A methionine on the target, a cupin domain-containing protein from Bacillota, sits ringed by aromatic side chains from our starting nanobody. Nearby lie charged loops and a hydrophobic stretch of beta sheet.

Target: MVKRPEDMRKESIHELKGGRGTIELEHFFEEEDFCGKGRLYGISIIHPGDSIGMHRHEGEQEAYFILEGEAHYNDNGREVQLNPGDFTLCRDGESHAIANQGDTDLKYVAMIMYT

Starting nanobody: EVQLVESGGGLVQPGGSLRLSCAASGRTDSIFYMAWYRQAPGKGRELVAGIFDNDNTNYADSVKGRFTISRDNAKNTLYLQMNSLRPEDTAVYYCAAFLPVPPGRSYSDEKDNVYWGQGTLVTVSS

Backbone model:
């Protein structure tokens, strides 16, 4: 299977996890493509000033890979700036949040796999 | 379900201090993170300070060094000590409690695992 950007399912989520504004998702996988092993694989776009609120994963882990822009990332209570090429893993039982405090779009690959 | 009741808001002069309290009740054993948010008129709601179940904390840059978040687990109460108050700190302050997201939910189906109090008004004015 090859999927072009125009063929990816787009989704807008408002105030995700108590965050600010609207998060845009471009899904690589649909439910059947996960084979029961995950629930998210795609591109997440966070506009300037917007965010995903703090959340803890249970029975799953979430990875990010930064493509464009800057992220203000909270890693289990530690704040860190992320730049293109940086990778994060929020493991089962851990917490994280991500915000765009810059003036351009933040884009990253997001993946949730079950543990 | 979690219930949150804030108190301690009021009118204070610039340079003054206030201590906000948030009493939590209900299923408090699952709370992993509590936070104070504020919303000024005509603005979006913003994070002020948060505290994790391991006592790690985080603060907005605008309040670092002036505000201190703390909690009393025996009383299920969250506090915000606000010192050196400025007119720009004027807002309704909300307590929030965060519960873990269960596995197997669709990303688009995630209901807020966040519970909010009704808010308490803080006015900083001469």

All structures and mutation effects here are computed predictions, not measurements. Residues are numbered sequentially along each chain, without an antibody scheme, and mutations are always in the binder.

## D53→Y and R105→E

Would you expect D53→Y with R105→E to loosen this binder's hold? Yes, the predicted hold loosens sharply. In CDR2, D53 had a salt bridge to target R56, while in CDR3 the backbone of R105 hydrogen-bonded to target R39. Losing the bridge may hurt, but the variant has no reliable pose to inspect.

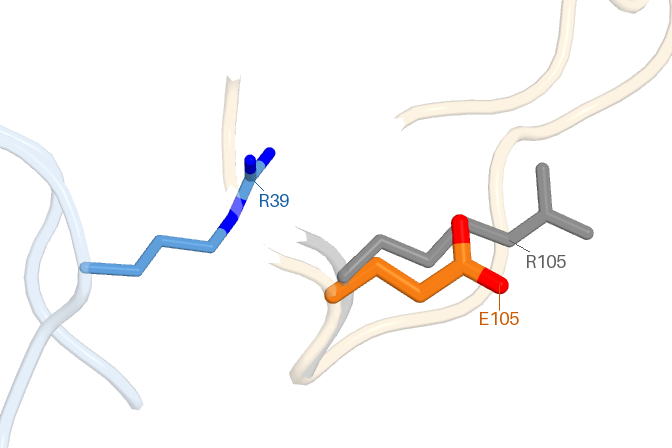
R105→E beside target R39, with the old side chain gray, the new one orange and the target blue. The close-ups each come from a single predicted structure, whose polar contacts are dashed; only those that persist from model to model count as bonds in the text.

## N58→L, Y107→W and S108→W

What's the verdict on N58→L, Y107→W and S108→W? Strongly detrimental, as modelled. N58 only grazed the target, but Y107 nestled against target I13, L16, L25, L40 and I112, and S108 hydrogen-bonded to target E11. Adjacent tryptophans might crowd this patch, though no trustworthy pose emerges.

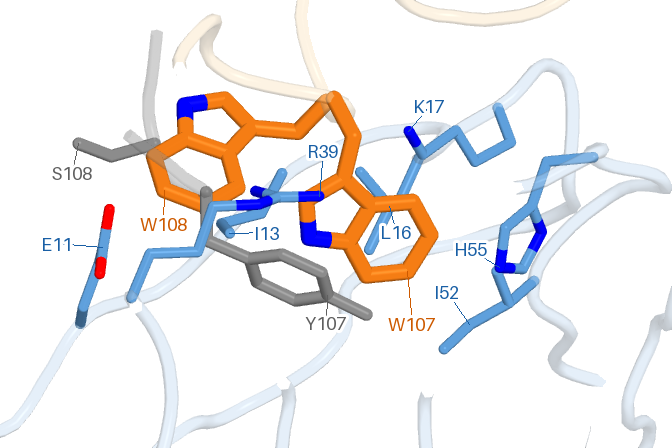
Y107→W and S108→W laid onto the earlier pose, near target E11, I13 and L16.

## Y33→M and E110→T

Does Y33→M with E110→T weaken or strengthen binding? It greatly weakens predicted binding and leaves the pose uncertain. Y33, in CDR1, leaned on the target's methionine, M54, and E110, in CDR3, formed salt bridges with target K17 and R39. Either the missing ring or the missing charge could matter.

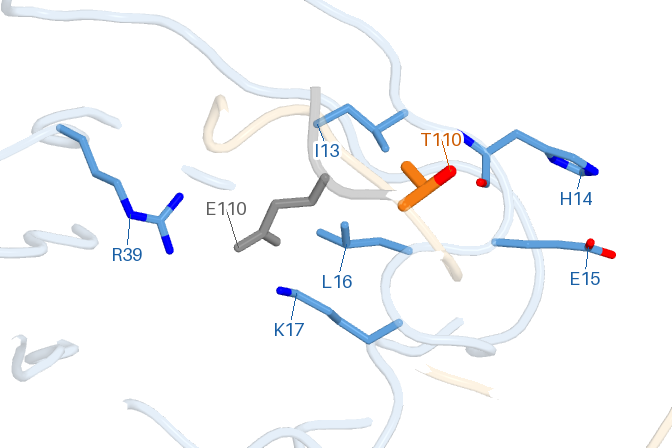
E110→T laid onto the earlier pose, near target L16, K17 and R39.

## F98→Y and E110→R

Is F98→Y with E110→R an upgrade over the running best? No, it's a steep predicted downgrade, with no dependable pose. The first mutation adds a hydroxyl to a ring that touched target M54. The second puts a positive charge where glutamate paired with target K17 and R39, so repulsion is plausible.

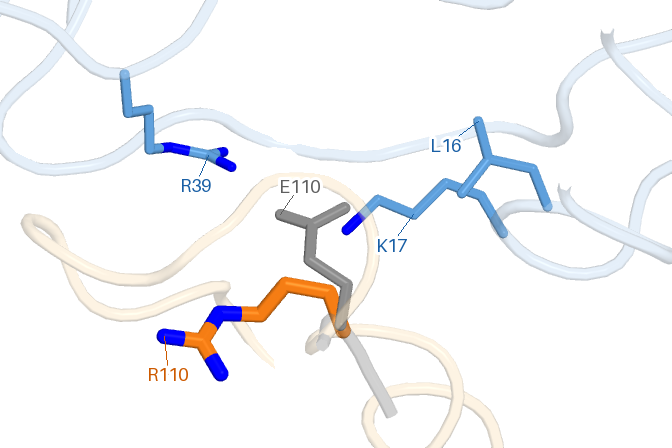
E110→R with target L16, K17 and R39.

## Y33→M, G104→L and S108→W

Should Y33→M, G104→L and S108→W loosen the hold? Yes, the modelled hold loosens badly, and the binder can't be placed with confidence. Gone are a ring against target M54 and a hydroxyl bonded to target E11. Leucine may also restrict CDR3 where flexible G104 skimmed target R39, E60 and Y114.

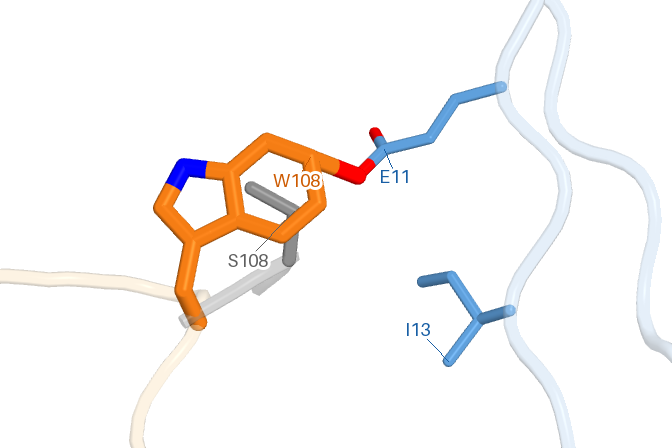
S108→W with target E11 and I13.

## F32→S, Y33→F and P103→A

How do F32→S, Y33→F and P103→A fare? They're predicted to be highly detrimental. F32 covered target M54, H55, R56 and S95, Y33 touched that same methionine, and P103 rested on target E58 and G59. Serine gives up the most nonpolar surface, but without a credible pose the cause stays open.

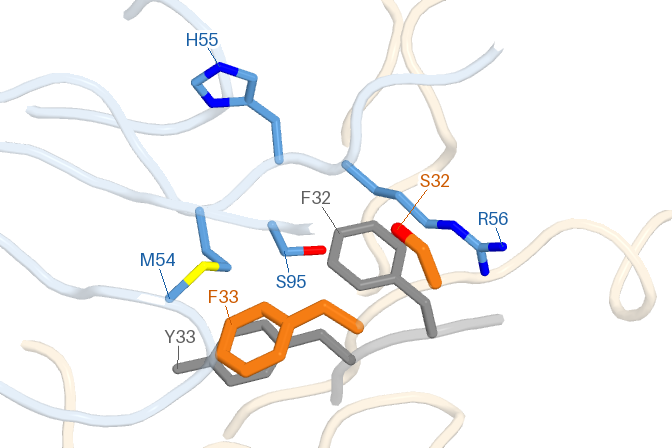
F32→S and Y33→F with target M54, H55, R56 and S95.

## N56→I and N58→D

Do N56→I and N58→D weaken or strengthen binding? They strengthen it in the prediction, and this variant replaces the start as the running best. In CDR2, position 56 trades a hydrogen bond with target N76's backbone for packing against target G77. Position 58, previously just brushing the surface, now hydrogen-bonds to target N74. Carboxylates are good acceptors and glycine leaves room for a branched neighbour, so either change could help.

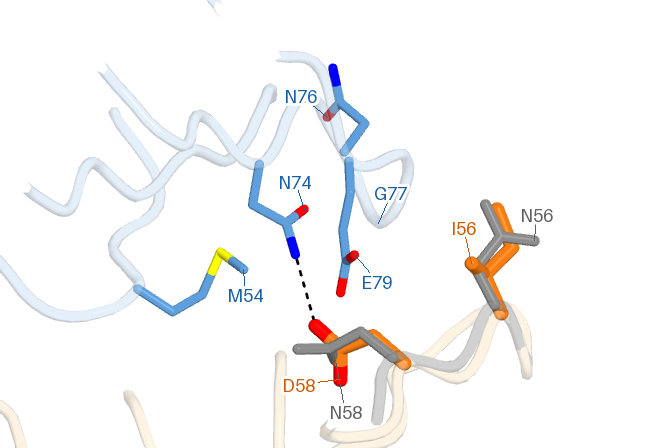
N56→I and N58→D with target N74, N76, G77 and E79.

## D53→S and N113→S

Is D53→S with N113→S a step up? No, it's a predicted step down. Position 113 hardly reaches target K17 either way, but S53 loses the salt bridge to target R56. That is the likelier cause, and a new hydrogen bond from binder Y107 to target E62 doesn't make up for it.

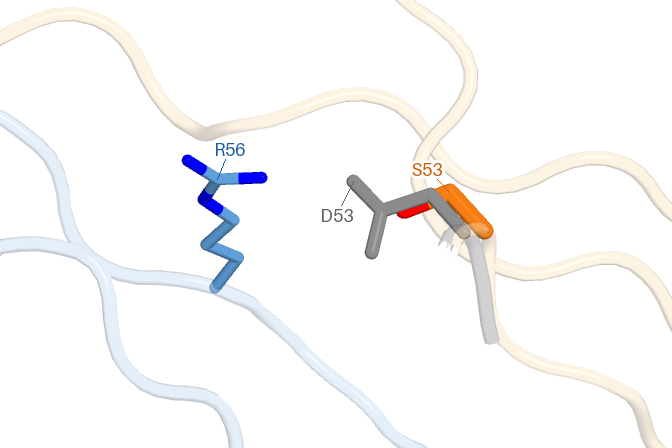
D53→S beside target R56.

## Y107→L and N113→D

Would you expect Y107→L with N113→D to loosen the hold? No, the predicted hold tightens, and both mutations carry forward. Leucine keeps only target I13 and L40 from tyrosine's patch, but D113 gains a salt bridge with target K17. Binder V101 also adds a backbone hydrogen bond to target E58, and binder P103 meets target Y114. These gains may outweigh the reduced packing.

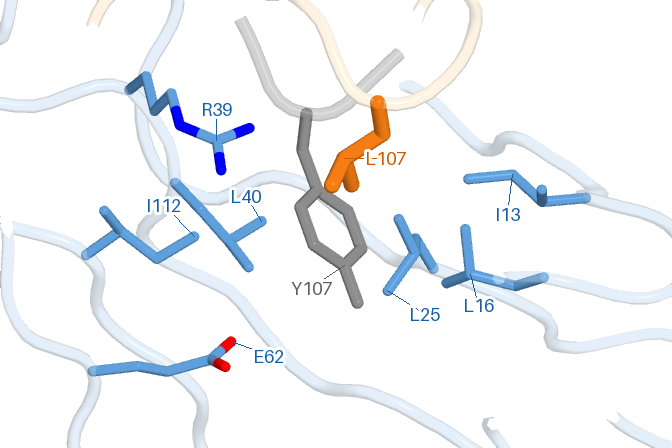
Y107→L among target I13, L16, L25, L40 and I112.

## F52→L and P100→A

What's the verdict on F52→L with P100→A? Detrimental, by prediction. L52 keeps target N76 but loses M54 and G77, suggesting the ring's reach matters. A100 still touches target R56 and E58, yet neighbouring binder V101 loses its backbone bonds to both, perhaps because proline held the loop in shape. A new salt bridge from binder K64 to target E79 doesn't rescue the variant.

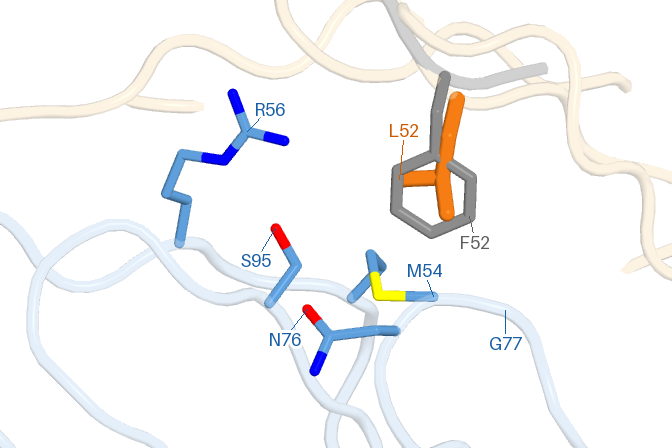
F52→L with target M54, N76 and G77.

## V101→I, L107→Y and E110→W

Do V101→I, L107→Y and E110→W weaken or strengthen binding? They greatly strengthen predicted binding, giving a new running best.

W110 gives up glutamate's salt bridges to lie against target I13, L25 and L40 and hydrogen-bond to target E11. An indole suits that mix, with its broad nonpolar face and NH donor. Position 107 leaves this patch: the restored tyrosine hydrogen-bonds to target R9 and E30 and rests along E30, E31, F34 and R39.

I101 adds contact with target K17, keeping the backbone bond to target R56 but losing the one to E58. Binder D112 also bonds to target K17's backbone. The gain probably reflects this rearranged CDR3, and no single mutation can claim it.

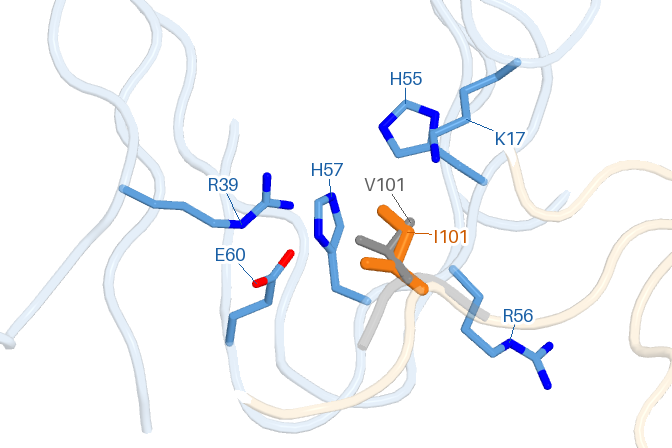
V101→I with target K17, H55 and R56.

## I101→V, P103→A and W110→E

Are I101→V, P103→A and W110→E an upgrade? No, they're a large predicted downgrade. E110 regains its bridges to target K17 and R39, and V101 and A103 make backbone bonds to target E58. But tryptophan's packing vanishes, and binder Y107 drops its bonds to target R9 and E30, returning to I13 and L16. The recovered polar contacts seem a poor trade.

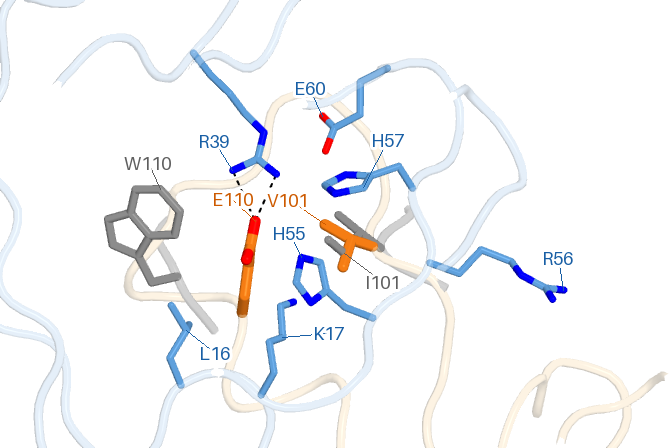
I101→V and W110→E with target K17, R39, H55 and R56.

## R105→N and S108→E

Will R105→N with S108→E loosen the hold? Yes, the computed hold loosens. Both positions are now peripheral: 105 skims target Y114 before and after, and 108 loses a faint touch on target R9. The cost may be indirect, as binder P103 leaves target E58 and binder Y107 loses its hydrogen bond to target E30.

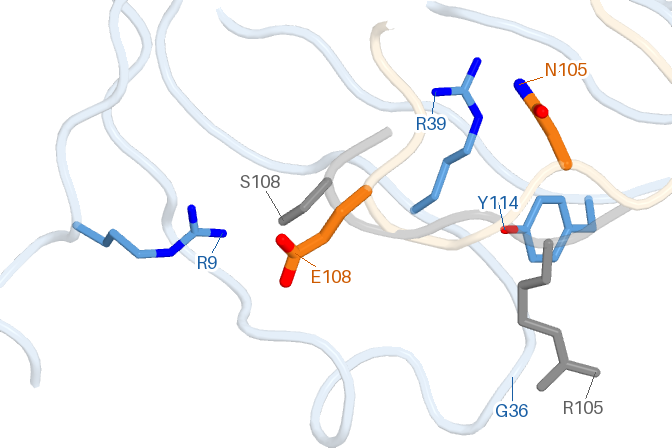
R105→N and S108→E with target R9, R39 and Y114.

## S106→Q and W110→N

And the verdict on S106→Q with W110→N? Severely detrimental, as modelled. Position 106 stays marginal. N110 hydrogen-bonds to the target backbone at E15 and K17 and touches L16, but abandons tryptophan's patch. Binder Y107 again shifts to target I13 and L16, suggesting that its other placement relies on a bulky residue at 110.

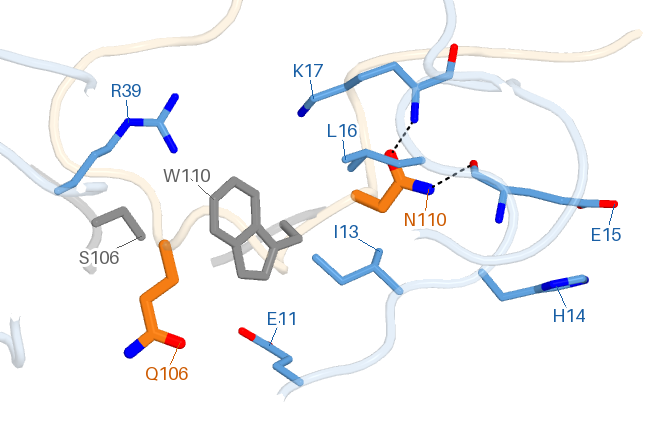
W110→N and S106→Q with target E11, I13, E15, K17 and R39.

## F52→T and Y107→I

Does F52→T with Y107→I weaken or strengthen binding? Predicted binding weakens dramatically. T52 loses the ring's contacts with target M54, N76 and G77. I107 has no hydroxyl for target R9 and E30, and settles on I13 and L25 instead. Either loss could be responsible.

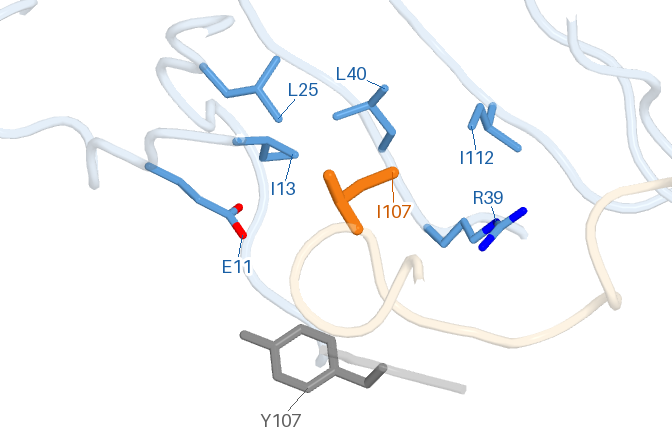
Y107→I near target I13 and L25, with the old binder laid onto the new pose.

## F32→W, S106→T and S108→G

Do F32→W, S106→T and S108→G improve on the running best? No, they're a major predicted downgrade. W32 retains target M54, H55 and R56 and adds S95, while 106 and 108 remain on the fringe. Binder P100 loses contact with target R56, but these small shifts don't explain so large a drop.

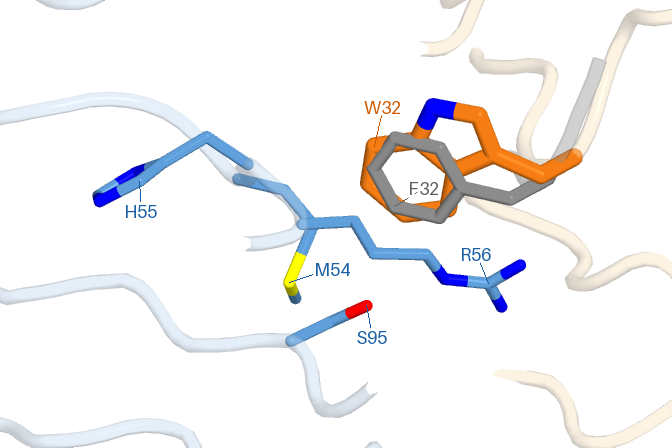
F32→W with target M54, H55, R56 and S95.

## What this target wants

The best design overall is the variant made by V101→I, L107→Y and E110→W, with a confident modelled interface and far better predicted binding than the start. Its net mutations are N56→I, N58→D, V101→I, E110→W and N113→D.

Its sequence: EVQLVESGGGLVQPGGSLRLSCAASGRTDSIFYMAWYRQAPGKGRELVAGIFDNDITDYADSVKGRFTISRDNAKNTLYLQMNSLRPEDTAVYYCAAFLPIPPGRSYSDWKDDVYWGQGTLVTVSS

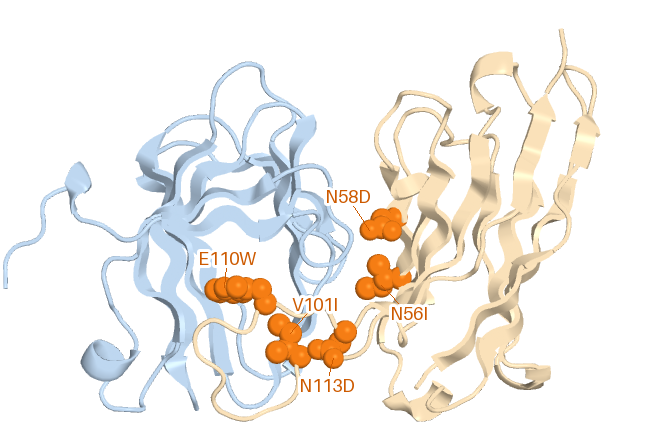
The final complex, with the target pale blue, the binder pale orange and side chains that differ from the start as orange spheres.

The predictions favor a binder that surrounds target M54 with rings, here F32, Y33, F52 and F98, and offers target R56 an acid at 53. Isoleucine at 56 together with aspartate at 58 suits the surface around target N74 and G77.

In CDR3, they favor tryptophan at 110 over target I13, L25 and L40, accompanied by tyrosine at 107 reaching target R9 and E30. The preferred loop keeps prolines at 100 and 103, with I101 bonded backbone to backbone with target R56.

They disfavor variants that shrink F52, resize F32, remove D53's charge or swap W110 for a smaller polar residue, and even changes at the loop's edge can be costly. Because every variant combined mutations, these preferences are best read as combinations too.